Side-chain replacements in an antibody Fv designed against ribosomal protein uL30

Target, large ribosomal subunit protein uL30: MWAVIRLRGNVNVRKEIKDTLEMLHLKRKFSCVLLPENDSYKGMLRKVKDYVTWGEVNEDILKKLFEKRGRIGRKRLSDNLDLIGVKSVDEVIKRFQNGEKLKDIGLRPFFGLTPPSKGFKKSIIRHYPKGELGYRGEKINELLERMI

Starting Fv, numbered sequentially along each chain: VH: QVQLTESGPGLVAPSQSLSITCTVSGFSSTFGLDHWVRQPPGKGLEWLVVIWSQGSASYNSALKSRLSISKDNSKSQVFLKMNSLQTDDTAMYYCARYSEDWYWGQGTTLTVSS VL: DIELTQSPATLSVTPGDSVSLSCRASQSEFSVLHWYQQKSHESPRLLIKYVSESQSGIPSRFSGSGSGTDFTLSINSVETEDFGMYFCQQYYMSVATFGGGTKLEIK

Predicted complex (target, then binder):
Amino acid sequence: MWAVIRLRGNVNVRKEIKDTLEMLHLKRKFSCVLLPENDSYKGMLRKVKDYVTWGEVNEDILKKLFEKRGRIGRKRLSDNLDLIGVKSVDEVIKRFQNGEKLKDIGLRPFFGLTPPSKGFKKSIIRHYPKGELGYRGEKINELLERMI
Amino acid sequence: QVQLTESGPGLVAPSQSLSITCTVSGFSSTFGLDHWVRQPPGKGLEWLVVIWSQGSASYNSALKSRLSISKDNSKSQVFLKMNSLQTDDTAMYYCARYSEDWYWGQGTTLTVSS
Amino acid sequence: DIELTQSPATLSVTPGDSVSLSCRASQSEFSVLHWYQQKSHESPRLLIKYVSESQSGIPSRFSGSGSGTDFTLSINSVETEDFGMYFCQQYYMSVATFGGGTKLEIK
């Protein structure tokens, strides 16, 4: 499971890049999406690599993301489980891991994050490890911990 | 106690097909990436394929036409099939899972001989 | 498509020597480069992750360094249990690429 975070805004973004970000539901800075790994998403991420960072999310961070940032419309998932007929956030995560789309479960297809606590440590215009952009492997979990 | 156990035919004739199974235990979820890697005798490691948790796969491009991978999450099993075996397919075959760390099986030997 | 070239192919040393093993990547997509040890008839063992981060339980005599396309595994004061094969691996978006390996053997 790839977690993808948009780090750069819309200033001077080529149409093709902007369209790809919108197809991914990455319309705003600090939006986060969860993508199943496949060759199609791999191609899309390479196309938008100068605007996002991504990596393999672990189970602990995935749970925190749904608990703190999961939304049903404008309402928090964790406080409104009855609206989608589930007893726990873990039930939602299990359905999602089994291939059900967030939209079909009743959630927003994206997560709104805060800027990272203590700020970015590196350039937001260079690629990892010299900067914050691009593929970072499991290091995505360290960044997500500061943004959830 | 994460365990990966490979099982396969051991000896196969040329032009036949390989089927090997990896049984995965000790994980609390199906969240992870399952790989096959082979090692010919006295040689290095060759990555073959990854299957993602939802069943899509990415293959070593040189071997893609001969490989297929599938999984059964209810049985915690990953299946590798390789067609048109040749003697240079003789190797140790490992399954491995990436889930924050790498977990390797002990391997299973395939000998392709007439 | 990333290629990893390891050198030397074989390195013969006496216990107590310090050595460096080289790994060169064909592209600078370095973000995830790992080092493995493999002893005879064993599965690979992760030593170093993310170029320079020691895996838990790995002796401090093992260290990694490098940037761009050039990476090094260093072993300070080789011990008899260190003889075997060493592989670098680049991992990028679920695709793993291994180097050809360096055999560390007793002189």

All structures and binding outcomes here are computed predictions, with no measured affinities behind them.

Round 1. With VL p.Val32Ile, the Fv was predicted to bind more tightly and became the best design so far. In CDR-L1, valine had rested against target Tyr135; isoleucine also reached Arg136, so its extra carbon probably covered more of this loop. VL Ser94 gained a hydrogen bond to target Glu56.

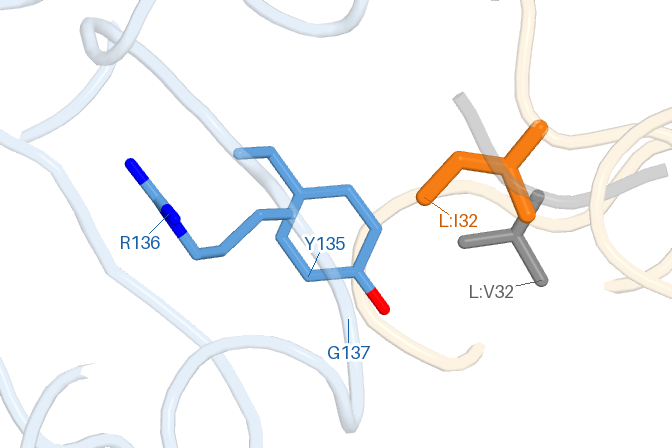
VL p.Val32Ile beside target Tyr135, Arg136 and Gly137, with the old side chain gray, the new one orange and target residues blue. The close-ups each come from a single predicted structure, whose polar contacts are dashed; the text follows the consensus of the predictions, so the two can differ.

Round 2. VH p.Leu33Pro + VL p.Ser31Phe + VL p.Tyr92Gly + VL p.Ser94Asp was predicted to bind more weakly and was dropped. Pro33 lost leucine's contact with target Glu56, Gly92 gave up the aromatic packing on target Tyr135, and Phe31 only grazed that residue. Asp94 exchanged hydrogen bonds to target Glu56 for a salt bridge with Lys42. Lost packing may have outweighed the gains, but no replacement was tested alone.

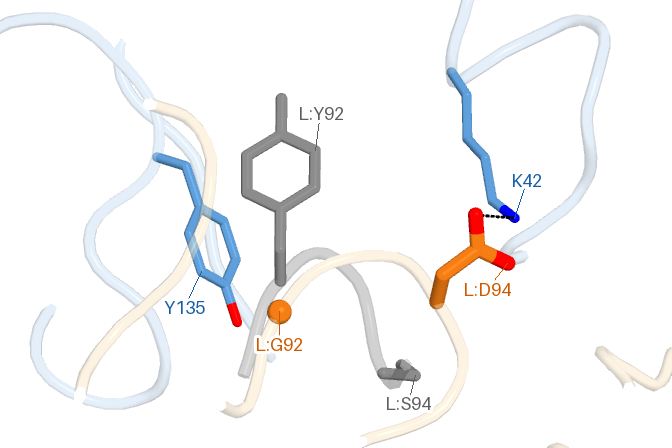
VL p.Ser94Asp and VL p.Tyr92Gly near target Lys42 and Tyr135, with the old binder laid onto the new pose.

Round 3. VH p.Ser29His left predicted binding essentially unchanged and was not kept. The CDR-H1 serine had hydrogen-bonded to target Glu59, whereas histidine made no lasting contact, suggesting that the bond contributed little.

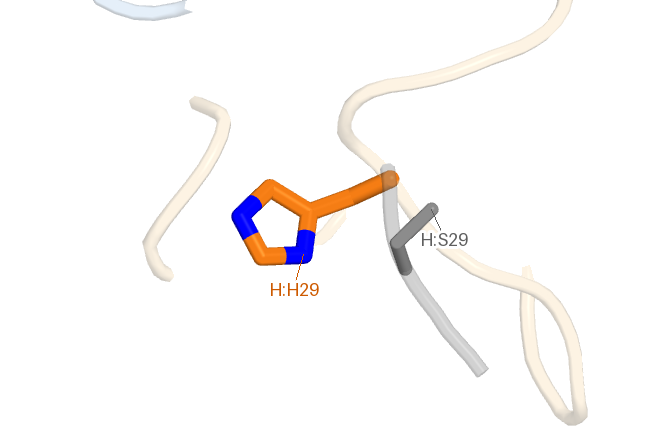
VH p.Ser29His, with the old binder laid onto the new pose and no target residue close enough to draw.

Round 4. VH p.Phe31Leu gave a design predicted to bind more tightly, and it was carried forward. The CDR-H1 phenylalanine had lain against target Met1, Val57, Asn58, Glu59 and Gln97. Leucine gave up Val57 and Gln97 but reached the helical Leu62, perhaps because a smaller, flexible side chain fitted more easily. Elsewhere, VH Ser56 gained contact with target Asn38, while VH Tyr98 lost its packing on target Glu138 and VL Ser94 its bond to target Glu56.

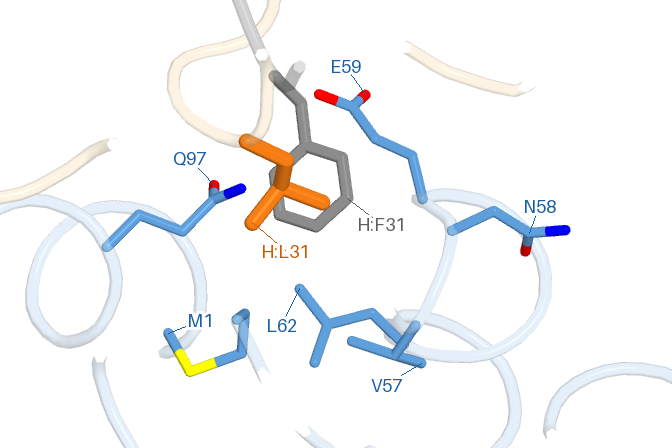
VH p.Phe31Leu among target Met1, Val57, Asn58, Glu59, Leu62 and Gln97.

Round 5. The variant VH p.Leu31Ile + VH p.Glu100Asn + VL p.Lys49Asn + VL p.Tyr50Glu was predicted to bind much more weakly and was discarded. Ile31 retained only target Glu59, and Asn100 lost the hydrogen bond to target Asn58. Neutral Asn49 could not sustain the framework lysine's salt bridge with target Glu138, and Glu50 bonded to target Tyr128 instead of the Glu138 backbone. Releasing both holds on Glu138 may have been costly, although the replacements were not separated here.

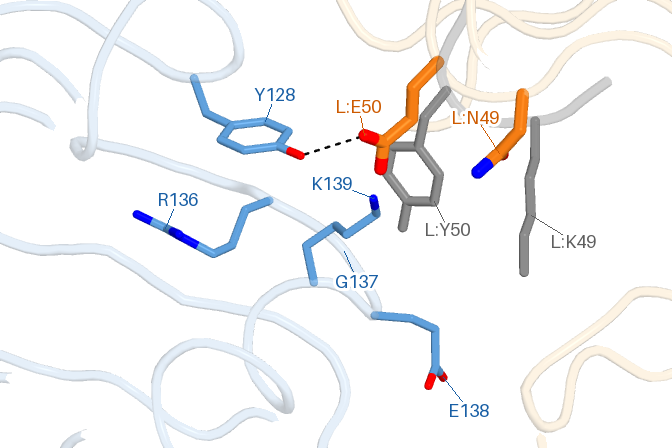
VL p.Tyr50Glu and VL p.Lys49Asn near target Tyr128, Arg136, Gly137, Glu138 and Lys139.

Round 6. VH p.Leu33Arg + VH p.Ser56Asp + VH p.Tyr98Asp + VL p.Phe30Gly was predicted to bind more tightly, and all four replacements entered the best design so far. Arg33 in CDR-H1 formed a salt bridge with target Glu37, which leucine had only brushed. Asp56 in CDR-H2 stayed against target Asn38 and added a hydrogen bond to the Asp39 backbone, despite the like charges. Asp98 lost tyrosine's bond to target Glu138, and VL position 30 had no stable contact before or after. VH Trp52 also reached target Asp39, and VL Met93 bonded to target Tyr135 through the backbone. The new polar pairings plausibly helped, but this round could not apportion the gain.

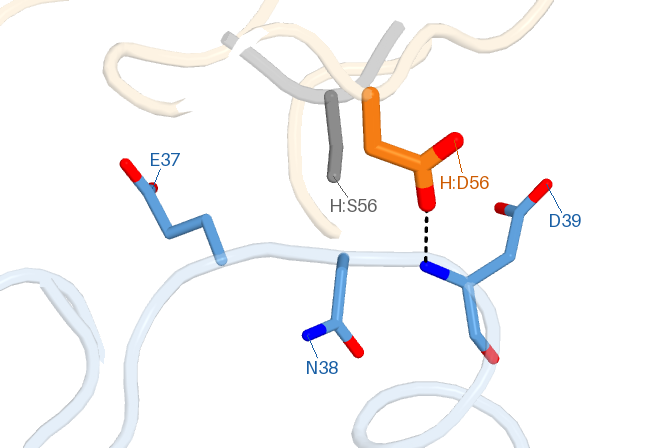
VH p.Ser56Asp beside target Glu37, Asn38 and Asp39.

Round 7. Much weaker binding was predicted for VH p.Ser29Val + VH p.Ala57Pro + VL p.Met93Tyr + VL p.Ser94Glu, which was set aside. Val29 lost the bond to target Glu59, and Pro57 remained peripheral. In CDR-L3, Met93 had nestled among target Trp2, Lys42, Leu45, Trp54 and Tyr135; tyrosine lost Leu45 and the backbone bond to Tyr135, while reaching Arg46 and bonding to the Lys42 backbone. Glu94 formed a salt bridge with target Arg46. VH Arg33 switched from target Glu37 to Glu56, and VH Leu31 left target Met1 and Leu62. These distant changes suggested a shifted interface, possibly caused by the bulkier ring, though no single cause was isolated.

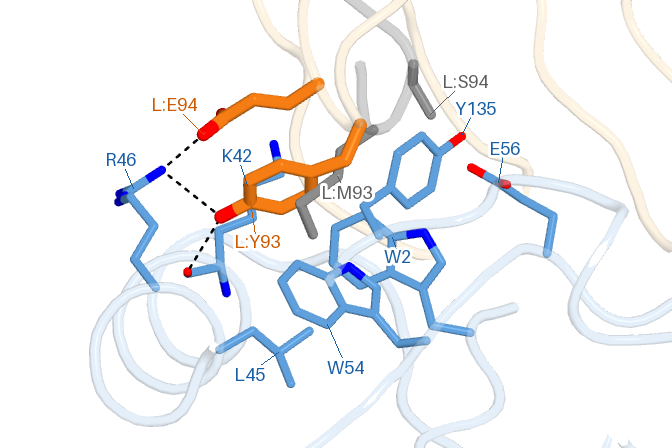
VL p.Met93Tyr and VL p.Ser94Glu with target Trp2, Lys42, Leu45, Arg46, Trp54, Glu56 and Tyr135.

Round 8. Carrying VH p.Asp56Val, the Fv was predicted to bind more weakly, so aspartate stayed. Valine still touched target Asn38 but lost the hydrogen bond to the Asp39 backbone, and VH Trp52 also lost contact with that target residue. The bond was apparently worth more than relief from the neighbouring negative charge.

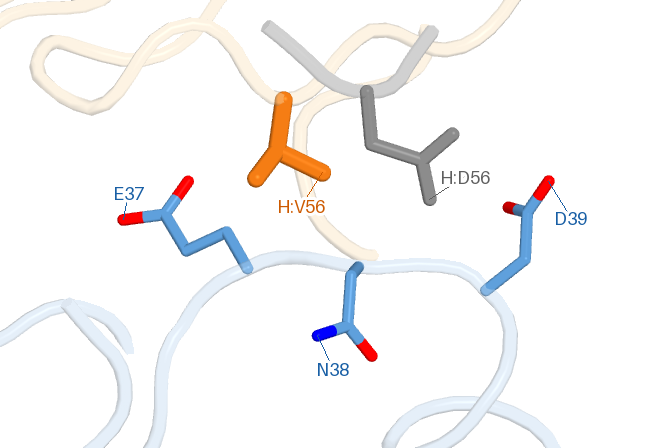
VH p.Asp56Val beside target Glu37, Asn38 and Asp39.

Round 9. VL p.Tyr50Val was predicted to bind more weakly and was not retained. Valine preserved the CDR-L2 contact with target Lys139 but, lacking a polar group, could not replace tyrosine's bond to the Glu138 backbone. VH Leu31 also lost target Met1 and Leu62, and VH Trp52 lost target Trp2. The missing bond may have helped to position the whole Fv.

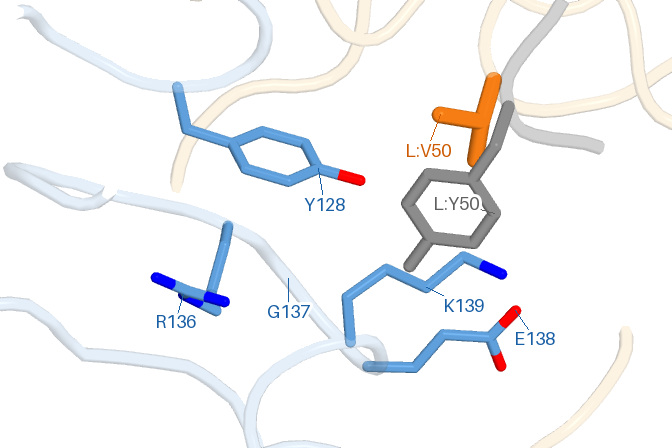
VL p.Tyr50Val near target Tyr128, Arg136, Gly137, Glu138 and Lys139.

Round 10. The replacement VH p.Arg33Asn weakened predicted binding, and arginine was kept. Asparagine still reached target Glu37, but through a hydrogen bond in place of the salt bridge. With no other contact changing, this pointed to the value of a long, positively charged side chain opposite the acidic loop residue.

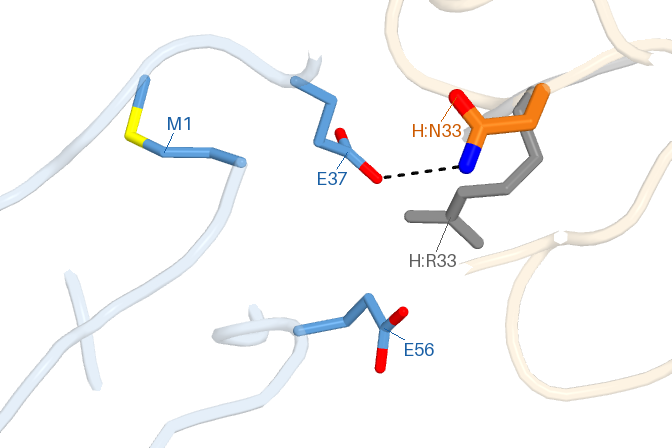
VH p.Arg33Asn with target Met1, Glu37 and Glu56.

Round 11. VH p.Glu100Tyr was predicted to bind about as tightly as the best design so far and was not adopted. The CDR-H3 glutamate had hydrogen-bonded to target Asn58; tyrosine packed against it and bonded to the backbone of Val57 and Asn58. VH Trp52 added a bond to target Glu37. One polar attachment seemed to substitute for another, and the extra contacts brought no clear benefit.

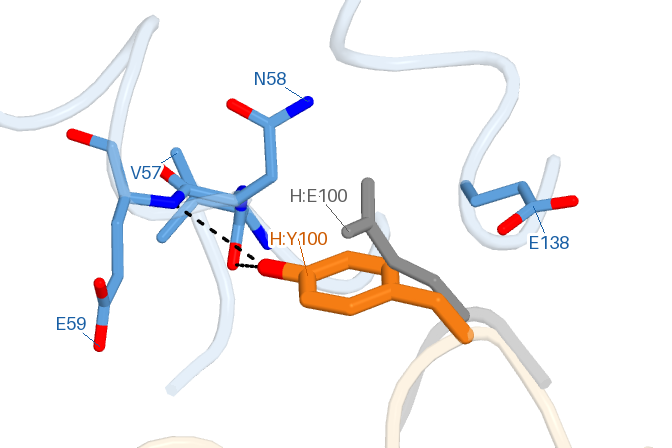
VH p.Glu100Tyr with target Val57, Asn58, Glu59 and Glu138.

Round 12. VH p.Ser29His, now in the updated background, again made no appreciable difference to predicted binding and was left out. As in round 3, the hydrogen bond to target Glu59 disappeared without apparent cost.

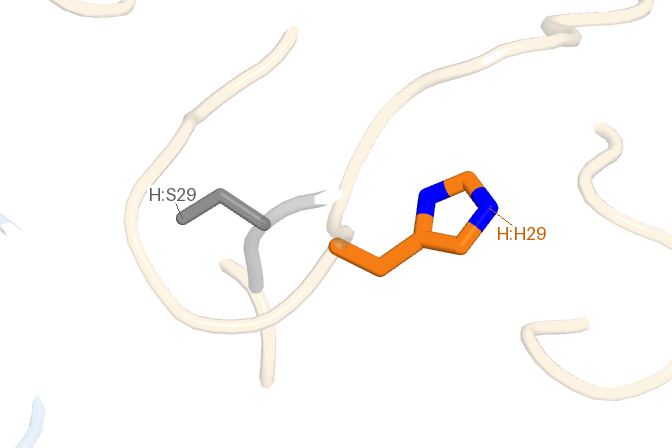
VH p.Ser29His, with the old binder laid onto the new pose and no target residue within drawing range.

Round 13. VH p.Asp56Arg + VL p.Glu29Tyr + VL p.Ile32Glu + VL p.Ser94Arg was predicted to bind far more weakly and was abandoned. No reliable binding arrangement emerged, so new contacts could not be assigned. The replacements reversed the charge that had faced the target Asp39 backbone and put a charge where isoleucine had covered target Tyr135 and Arg136. Either could have contributed, as could the bulkier residues at VL positions 29 and 94, previously at the fringe.

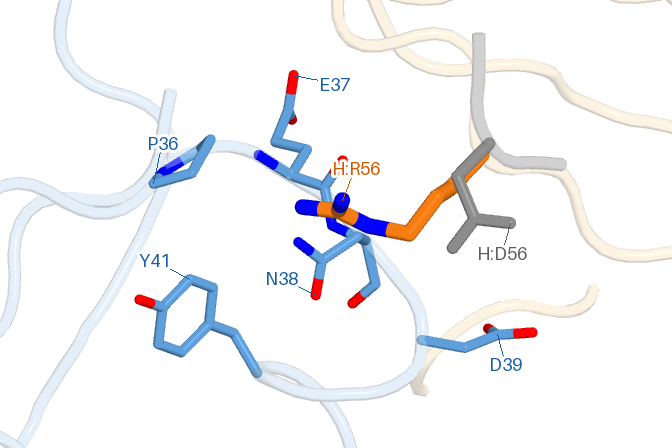
VH p.Asp56Arg near target Pro36, Glu37, Asn38, Asp39 and Tyr41, with the variant laid onto the earlier design's pose.

Round 14. With VH p.Leu31His, predicted binding stayed about level, and leucine remained. Histidine kept none of leucine's contacts with target Met1, Asn58, Glu59 and Leu62. VL Met93 lost its backbone bond to target Tyr135, while VH Asp56 no longer lay close to the charge of target Asp39. The contacts did not readily explain the result, which cautioned against crediting the round 4 gain to leucine's packing alone.

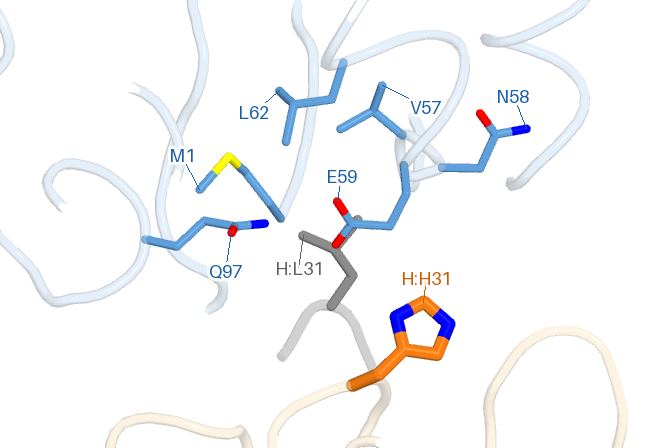
VH p.Leu31His among target Met1, Val57, Asn58, Glu59, Leu62 and Gln97.

Round 15. VL p.Gly30Tyr had no clear effect on predicted binding and was not taken forward. Neither residue engaged the target consistently, so the ring at this CDR-L1 position presumably found nothing to cover.

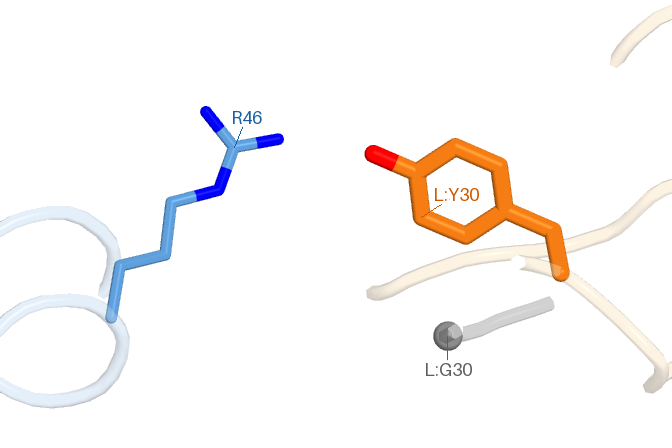
VL p.Gly30Tyr near target Arg46, with the old binder laid onto the new pose.

Round 16. The VL p.Tyr50Glu variant was predicted to bind about equally well, and tyrosine was retained. Glutamate preserved the bond to the target Glu138 backbone and the contact with Lys139, despite approaching the like charge of Glu138. VL Ile32 also reached target Tyr128. Together with round 9, this suggested that the hydrogen bond mattered more than the ring, and that this replacement alone did not account for round 5.

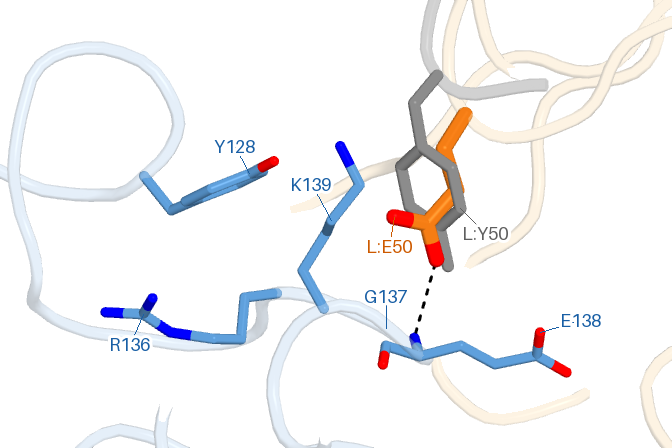
VL p.Tyr50Glu near target Tyr128, Arg136, Gly137, Glu138 and Lys139.

Round 17. For VL p.Gly30Thr, the binding prediction was much the same, and glycine stayed. Threonine only skimmed target His127 and Tyr128, where glycine had made no stable contact, consistent with a tolerant position at the edge of the interface.

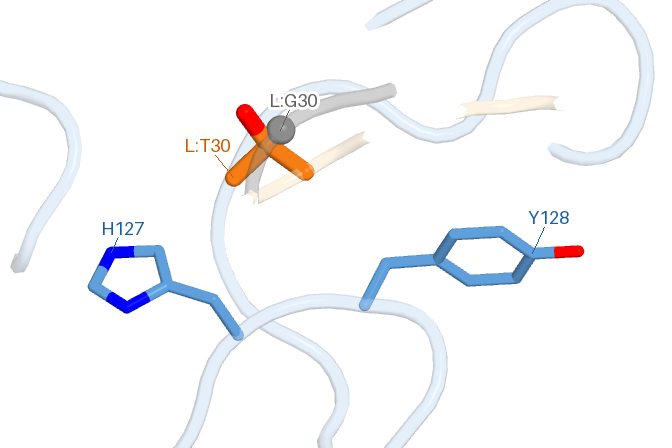
VL p.Gly30Thr near target His127 and Tyr128.

The best design overall came from round 6 and carried VH p.Phe31Leu + VH p.Leu33Arg + VH p.Ser56Asp + VH p.Tyr98Asp + VL p.Phe30Gly + VL p.Val32Ile. It was predicted to bind much more tightly than the starting Fv, with a confidently modelled interface.

Final sequence: VH: QVQLTESGPGLVAPSQSLSITCTVSGFSSTLGRDHWVRQPPGKGLEWLVVIWSQGDASYNSALKSRLSISKDNSKSQVFLKMNSLQTDDTAMYYCARDSEDWYWGQGTTLTVSS VL: DIELTQSPATLSVTPGDSVSLSCRASQSEGSILHWYQQKSHESPRLLIKYVSESQSGIPSRFSGSGSGTDFTLSINSVETEDFGMYFCQQYYMSVATFGGGTKLEIK

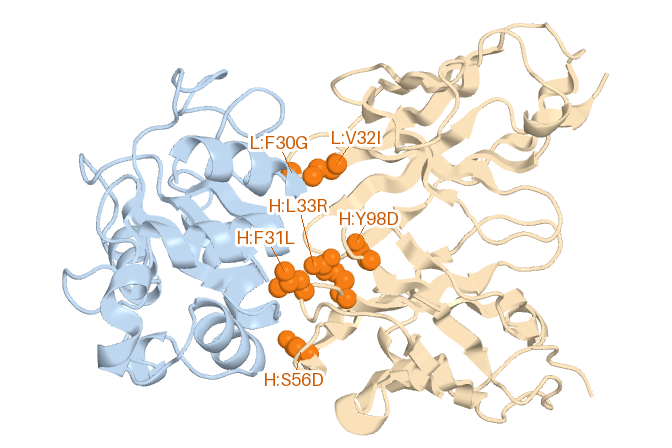
The final complex, with the target pale blue, the binder pale orange and side chains that differ from the start shown as orange spheres.

The predictions favored a positive charge at VH 33 opposite target Glu37, a hydrogen-bond acceptor at VH 56 for the target Asp39 backbone, and a polar side chain at VL 50 able to reach the target Glu138 backbone. Over target Tyr135 and Arg136, they preferred isoleucine to valine at VL 32. At VH 31, leucine outperformed phenylalanine, although histidine did about as well as leucine. VH 29, VH 100 and VL 30 tolerated the single replacements tried.

The favored design also placed VL Met93 in the largely hydrophobic patch around target Trp2, Leu45 and Trp54, with VL Tyr91 and Tyr92 against target Tyr135 and VH Trp52 against target Trp2 and Glu37 to Asp39. VL Lys49 and Glu53 paired with target Glu138 and Lys139, respectively. None of these binder positions was tested alone. The predictions argued against valine at VH 56 or VL 50, against neutralizing VH 33, and against changing several established contacts at once, even when a new salt bridge appeared.